# Tuning a minibinder against a Microbacterium glutaredoxin family protein

The target, a glutaredoxin family protein from Microbacterium: MTTITLIGKDGCHLCDVARGVVEHVLAEMPEDAADRVEVVEKSILEDDALYAEWWEKIPVVLIDDRVHAHWRVAPERLREAVMAAAGVKGVAR

The starting binder, 74 residues long: GPKRRRSRLSEEMEERIYRRLRRFLRKNGKIEILERIENDGELEERALEALAEAEDEEEFTDIARNFVDVLEAQ

The predicted pose of the binder on its target:
């Protein structure tokens, strides 16, 4: 199971765009690989530590708790990173 | 050491960024947000460093708009 974490807030225009990119990438992935991915959203307005760490950089996209990107998320880079993390290992090379 | 040890911005670059940010915030009626940034050294440093990373004017504007969204939610 691979986790994509979106750190942002409601009312954040860049966050809405980033969410759309994540949804698009998952929709285009092979269903078997997409089923291994969980998306978690967190709000900096609900967590003082997240606010302090990330307020000027939201949206932040983490893959398995490591920073992948912030502000703008490139669909192709996201797809490659998520596929690698989800271990398209079930797919023979 | 210098106030900007964690920042690599020159005074000229900071002035340019402030001019662009002030113009944006004034045009959008958000001068109070600028005042909050100017009066909090940590906010100031993080805001200027983020804006210095902007690759073009569209990204600069998106980042600045994001500051308004975030700081007003406080």
């Amino acid at each position: 199971m691979t986790t994509i974490t979106l750190i942002g807030k409601d009312g954040c225009h860049l966050c809405d765009v980033a969410r759309g990119v994540v949804e698009h990438v998952l929709a285009e992935m092979p269903e078997d690989a997409a089923d291994r991915v969980e998306v978690v959203e967190k709000s900096i307005l609900e967590d003082d530590a997240l606010y302090a760490e990330w307020w000027e950089k939201i949206p932040v996209v983490l893959i398995d708790d490591r920073v992948h990107a912030h502000w703008r998320v490139a669909p192709e880079r996201l797809r490659e990173a998520v596929m690698a993390a989800a271990g398209v290992k079930g797919v023979a090379r | 050491g210098p106030k900007r040890r964690r920042s690599r911005l020159s005074e000229e670059m900071e002035e340019r960024i402030y001019r662009r940010l002030r113009r944006f915030l004034r045009k959008n009626g958000k001068i109070e947000i600028l005042e909050r940034i100017e009066n909090d050294g940590e906010l100031e440093e993080r805001a200027l460093e983020a804006l210095a990373e902007a690759e073009d004017e569209e990204e600069f504007t998106d980042i600045a708009r994001n500051f308004v969204d975030v700081l007003e939610a406080q």

The site combines the target's helical residues H13, L14 and Y51 to W54 with loop residues including K9, I44, W55, E56, I58, W71 and R72. It offers aromatic and aliphatic surfaces mixed with charges, and the binder meets it with helices 3 and 4. All structures here are computed models, and the binding outcomes are predictions drawn from them, not measurements.

Each mutant is built on and compared with the reference, the best design so far. Substitutions always name binder residues.

## D69->N

D69->N seems to diminish predicted affinity sharply. In the reference, this helix 4 aspartate hydrogen-bonds to target H13, while the mutant has no reliable placement on the target. Asparagine is similar in size but neutral, so the negative charge may be what matters.

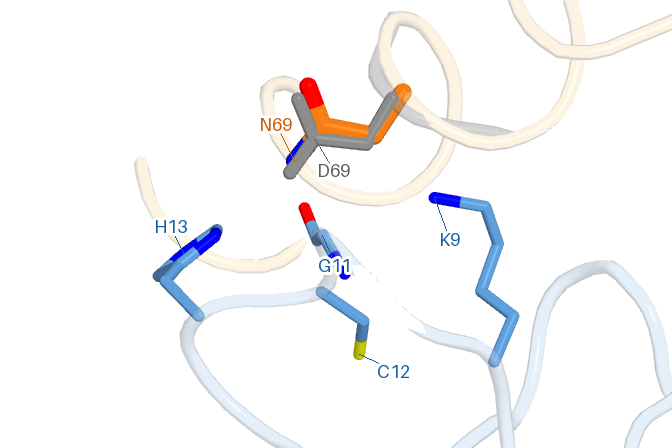
D69->N overlaid on the reference pose near target K9, C12 and H13, with the old side chain gray, the new one orange and target residues blue. Dashes in these pictures mark polar contacts in a single prediction; the description keeps to bonds found in a majority of the models.

## E59->Q and I63->R

Predicted binding with E59->Q and I63->R worsens. On helix 4, Q59 gives up the glutamate's contact with target R72, while R63 still lies against target W71 as the isoleucine did. Binder E53 also loses target W71, and binder N66 loses target L14. Both substitutions make the binder more positive near an arginine, a plausible cost that cannot be assigned to either alone.

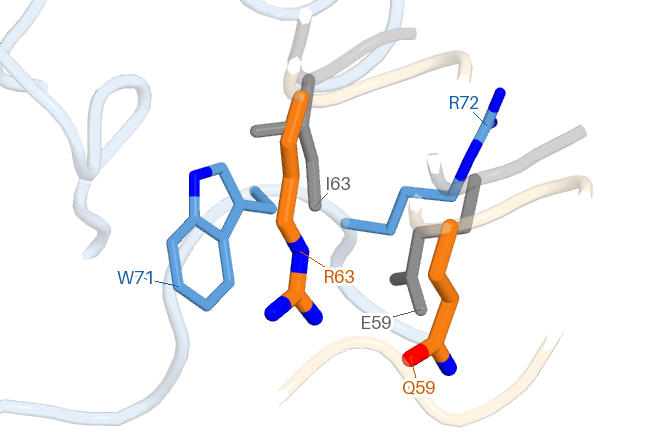
E59->Q and I63->R beside target W71 and R72.

## E53->K and I63->T

Due to E53->K and I63->T, the modeled interaction is badly undermined. Both original residues, on helices 3 and 4 respectively, rest against target W71, and the mutant finds no dependable pose. The charge reversal, the smaller and more polar threonine, or both could be responsible.

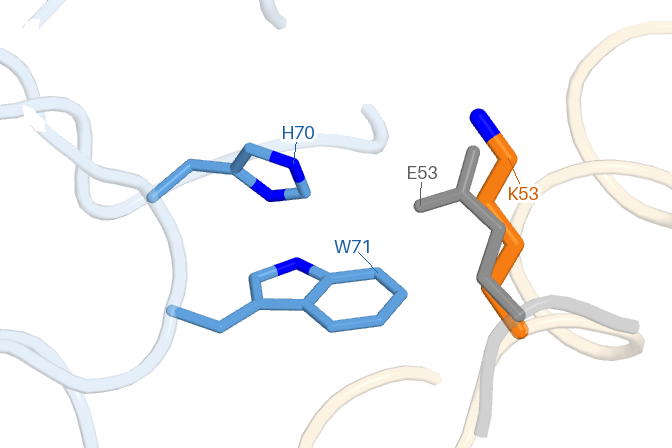
E53->K near target H70 and W71.

## E59->D

Consequence of E59->D: preserved binding in the prediction. The glutamate leans against target R72, and the shorter aspartate forms a salt bridge with it. Either acid appears to suit this spot, and the starting design remains the reference.

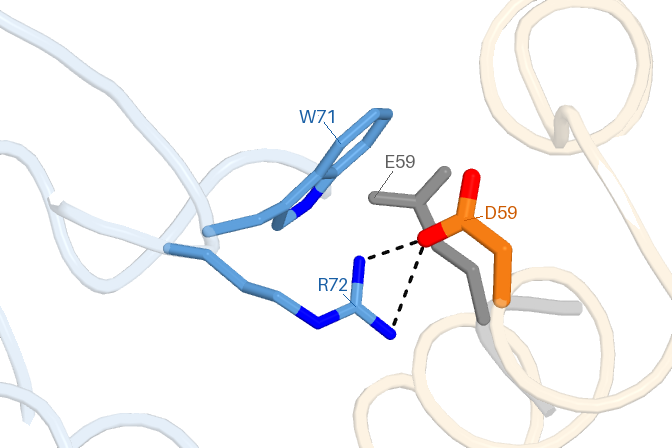
E59->D beside target W71 and R72.

## L43->I

L43->I seems to enhance predicted affinity. Both isomers sit on helix 3 against target W55, so the visible changes lie elsewhere. Binder E59 gains a salt bridge to target R72, and binder D69 gains contact and a salt bridge with target K9. Meanwhile, the binder loses its D62 bridge to target R72, its N66 contact with target L14 and its Q74 hydrogen bond to target Y51.

Branching closer to the backbone may seat the binder a little differently. This mutant becomes the reference.

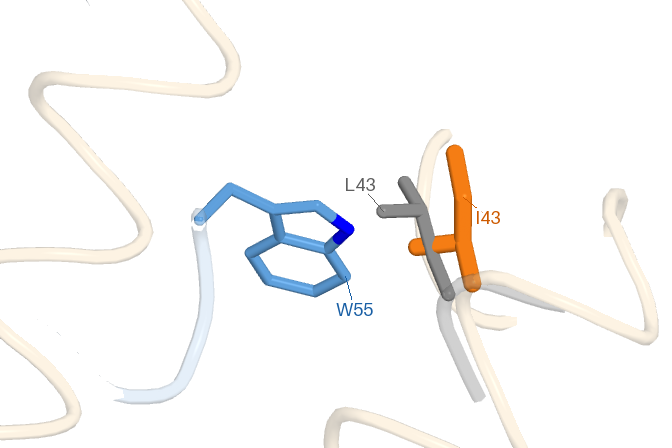
L43->I against target W55.

## I43->P and E53->D

Predicted binding with I43->P and E53->D worsens greatly. P43 only grazes target W55, while D53 stays against target W71. Binder R46 loses target W55, D69 loses its close fit to target K9, and V70 loses a backbone hydrogen bond to target Y51. Gains from binder A73 to target L45 and Q74 to target Y51 do not compensate. Proline may distort helix 3, though the shortened acid could contribute too.

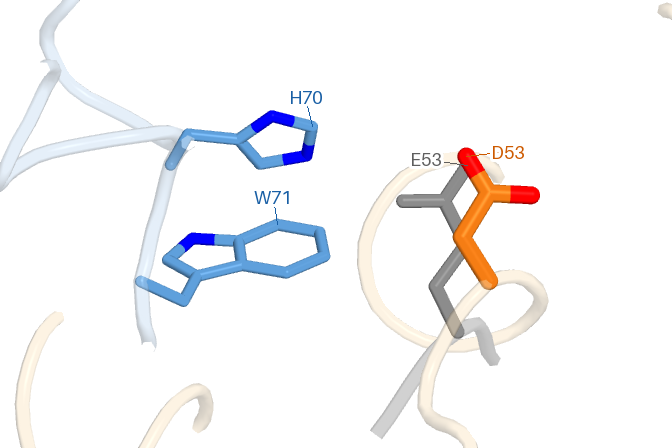
E53->D near target H70 and W71.

## I43->L and N66->L

Due to I43->L and N66->L, the modeled interaction is essentially undisturbed. The restored leucine still meets target W55. On helix 4, N66 only brushes target K9, C12 and I58, whereas L66 settles against target E56 and I58. Binder A73 gains target L45, but D69 and V70 lose target K9, salt bridge included. Added nonpolar contact may offset those losses. The reference keeps I43 and N66.

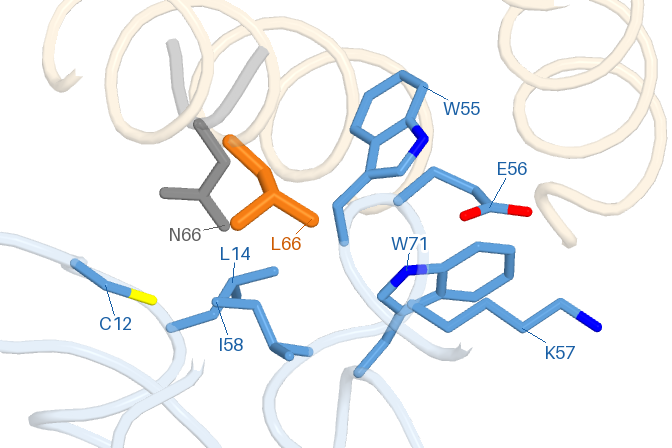
N66->L among target residues including E56 and I58.

## E53->D and E59->D

Consequence of E53->D and E59->D: weakened binding in the prediction. D53 still touches target W71. D59 keeps the salt bridge to target R72 but not the glutamate's snug contact, and binder D56 loses its own bridge to that arginine. Since E59->D was tolerated in the starting design, suspicion leans toward position 53, although the background has changed.

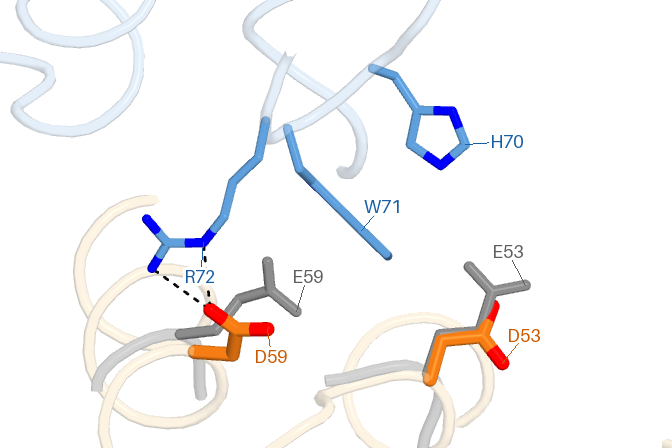
E53->D and E59->D near target H70, W71 and R72.

## E53->Y

E53->Y seems to diminish predicted affinity severely. Tyrosine lies against target W71 just as glutamate does, so the contacts do not explain the drop. Every replacement here so far, including the acidic aspartate, has come in a poorer mutant, suggesting that glutamate's length and charge both matter.

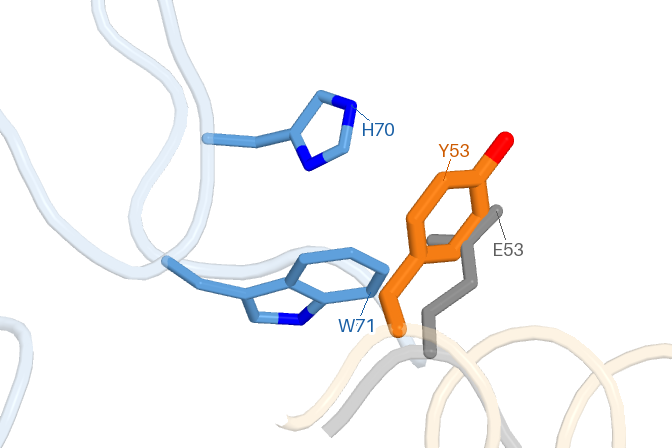
E53->Y near target H70 and W71.

## F67->N and V70->M

Predicted binding with F67->N and V70->M worsens dramatically. On helix 4, N67 retains the phenylalanine's contacts with target W55 and E56. M70 keeps the valine's contacts with target K9, I44, Y51 and W55, and adds L45. Touching more residues need not mean fitting better: a polar amide may be a poor partner for tryptophan, or methionine may crowd the valine's niche.

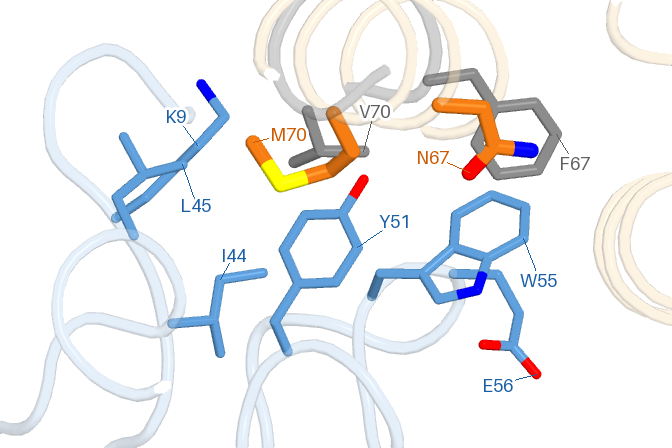
F67->N and V70->M near target I44, L45, Y51, W55 and E56.

## D56->S and F67->I

Due to D56->S and F67->I, the modeled interaction is reinforced. In a binder loop, S56 gives up the aspartate's salt bridge to target R72 and has no stable partner. I67 keeps target W55 but drops the phenylalanine's contact with target E56. These losses do not explain the gain. A compact hydrophobic side chain may fit W55 better, but neither substitution is isolated. Both carry forward into the new reference.

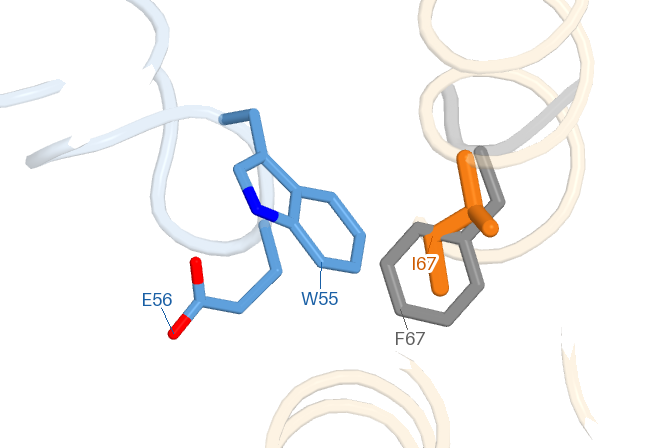
F67->I beside target W55 and E56.

## R46->E and D69->S

Consequence of R46->E and D69->S: greatly weakened binding in the prediction. From helix 3, R46 hydrogen-bonds to the backbone of target A52 and E53, lies against W55 and E56, and forms a salt bridge with E56. Binder D69 pairs with target K9. With both charge partnerships removed, the model cannot position the binder with any certainty.

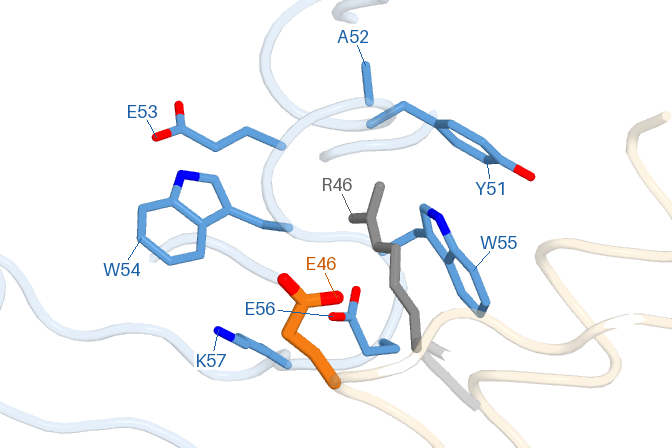
R46->E overlaid on the reference pose near target A52, E53, W55 and E56.

## R46->E

R46->E seems to diminish predicted affinity drastically on its own, again leaving the pose uncertain. Glutamate cannot donate arginine's hydrogen bonds to the target backbone, and it would put a negative charge beside target E56. This reversal is enough to account for the previous result, which therefore says little about D69->S.

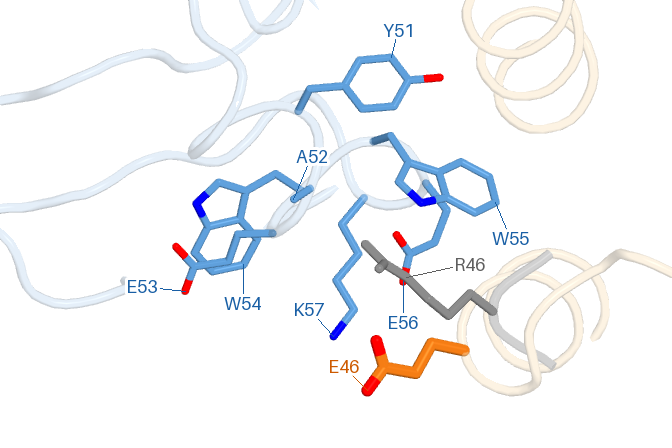
R46->E overlaid on the reference pose beside target residues Y51 to K57.

## I67->S

Predicted binding with I67->S worsens. Isoleucine presses against target W55, whereas serine hardly reaches it. The small, polar side chain probably leaves the tryptophan's ring less well covered.

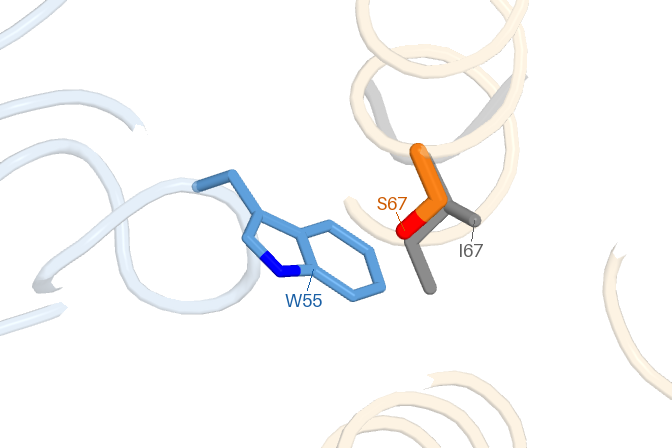
I67->S beside target W55.

## A47->V and D62->Q

Due to A47->V and D62->Q, the modeled interaction is heavily undermined. On helix 3, V47 makes fuller contact with target W55 than the alanine's glancing touch. On helix 4, Q62 keeps the aspartate's contacts with target H13 and L14. The contacts offer no clear cause, though crowding at W55 and the lost negative charge are both candidates.

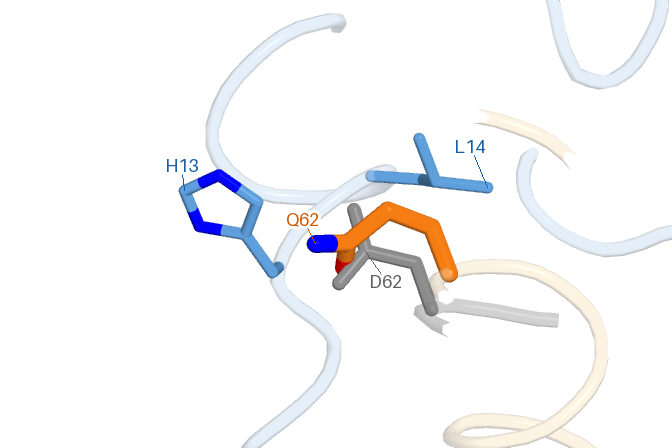
D62->Q beside target H13 and L14.

## I67->M

Consequence of I67->M: much weaker binding in the prediction. Methionine still meets target W55, and binder N66 even gains target L14, so no missing contact explains it. Methionine fares worse than serine did, which suggests that greasiness is not enough and that isoleucine's short, branched shape matters.

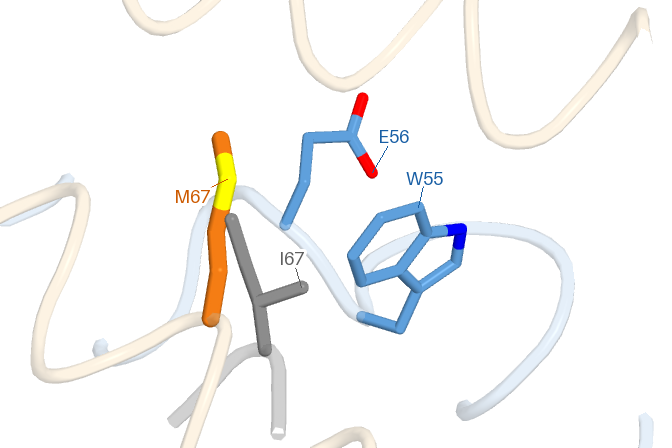
I67->M beside target W55 and E56.

## E59->S and D62->R

E59->S and D62->R seem to diminish predicted affinity steeply, and no trustworthy pose emerges. Serine removes the acid that pairs with target R72, while arginine reverses the charge beside target H13 and L14. Either change could spoil the electrostatic match along helix 4.

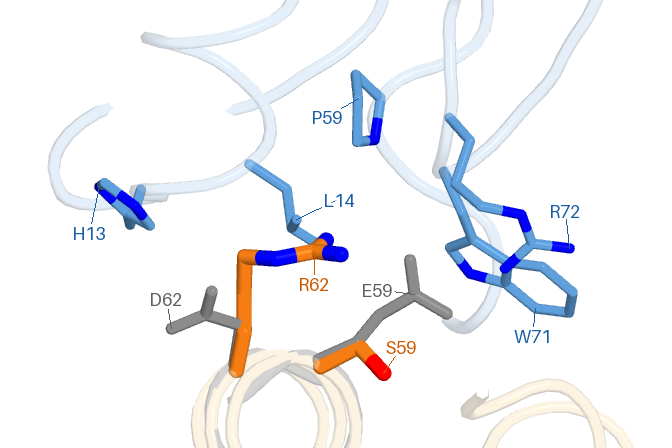
E59->S and D62->R overlaid on the reference pose near target H13, L14 and R72.

## What this target wants from a binder

The best design overall carries L43->I, D56->S and F67->I. Its modeled interface is confident, and it is predicted to bind far better than the start.

Its sequence: GPKRRRSRLSEEMEERIYRRLRRFLRKNGKIEILERIENDGEIEERALEALAEAESEEEFTDIARNIVDVLEAQ

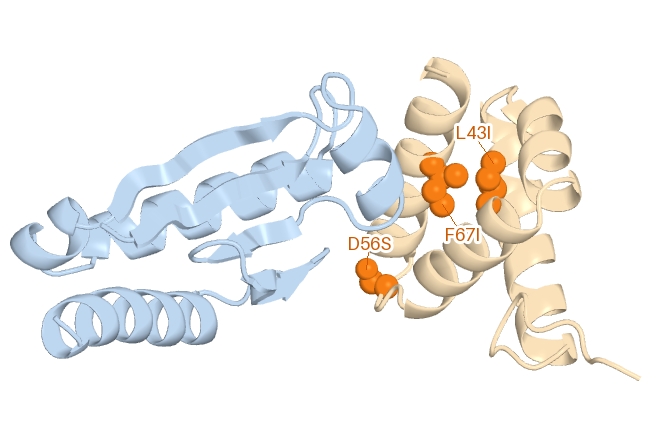
The final complex, with the target pale blue, the binder pale orange and side chains that differ from the start as orange spheres.

The predictions favor compact, branched hydrophobic side chains around target W55, supplied by binder I43, I67 and V70. At position 67, both serine and methionine fall short. Next to this cluster, they favor arginine at binder position 46, where it reaches target E56 and the backbone of A52 and E53.

Target W71 is covered by binder A50, E53 and I63, with glutamate the preferred choice at 53. Acids suit the target's basic residues: binder D69 pairs with K9, and binder E55 and E59 pair with R72. Position 59 accepted aspartate in the starting design, and the best design does without an acid at 56.

The predictions argue against reversing the charge at 46, neutralizing 69 with asparagine, or putting tyrosine at 53. With less certainty, since these changes came in pairs, they also discourage proline at 43, added bulk at 47 or 70, positive charge at 53, 62 or 63, and removing the acid at 59 or 62. Throughout, suitable shape and charge appear to matter more than extra contacts.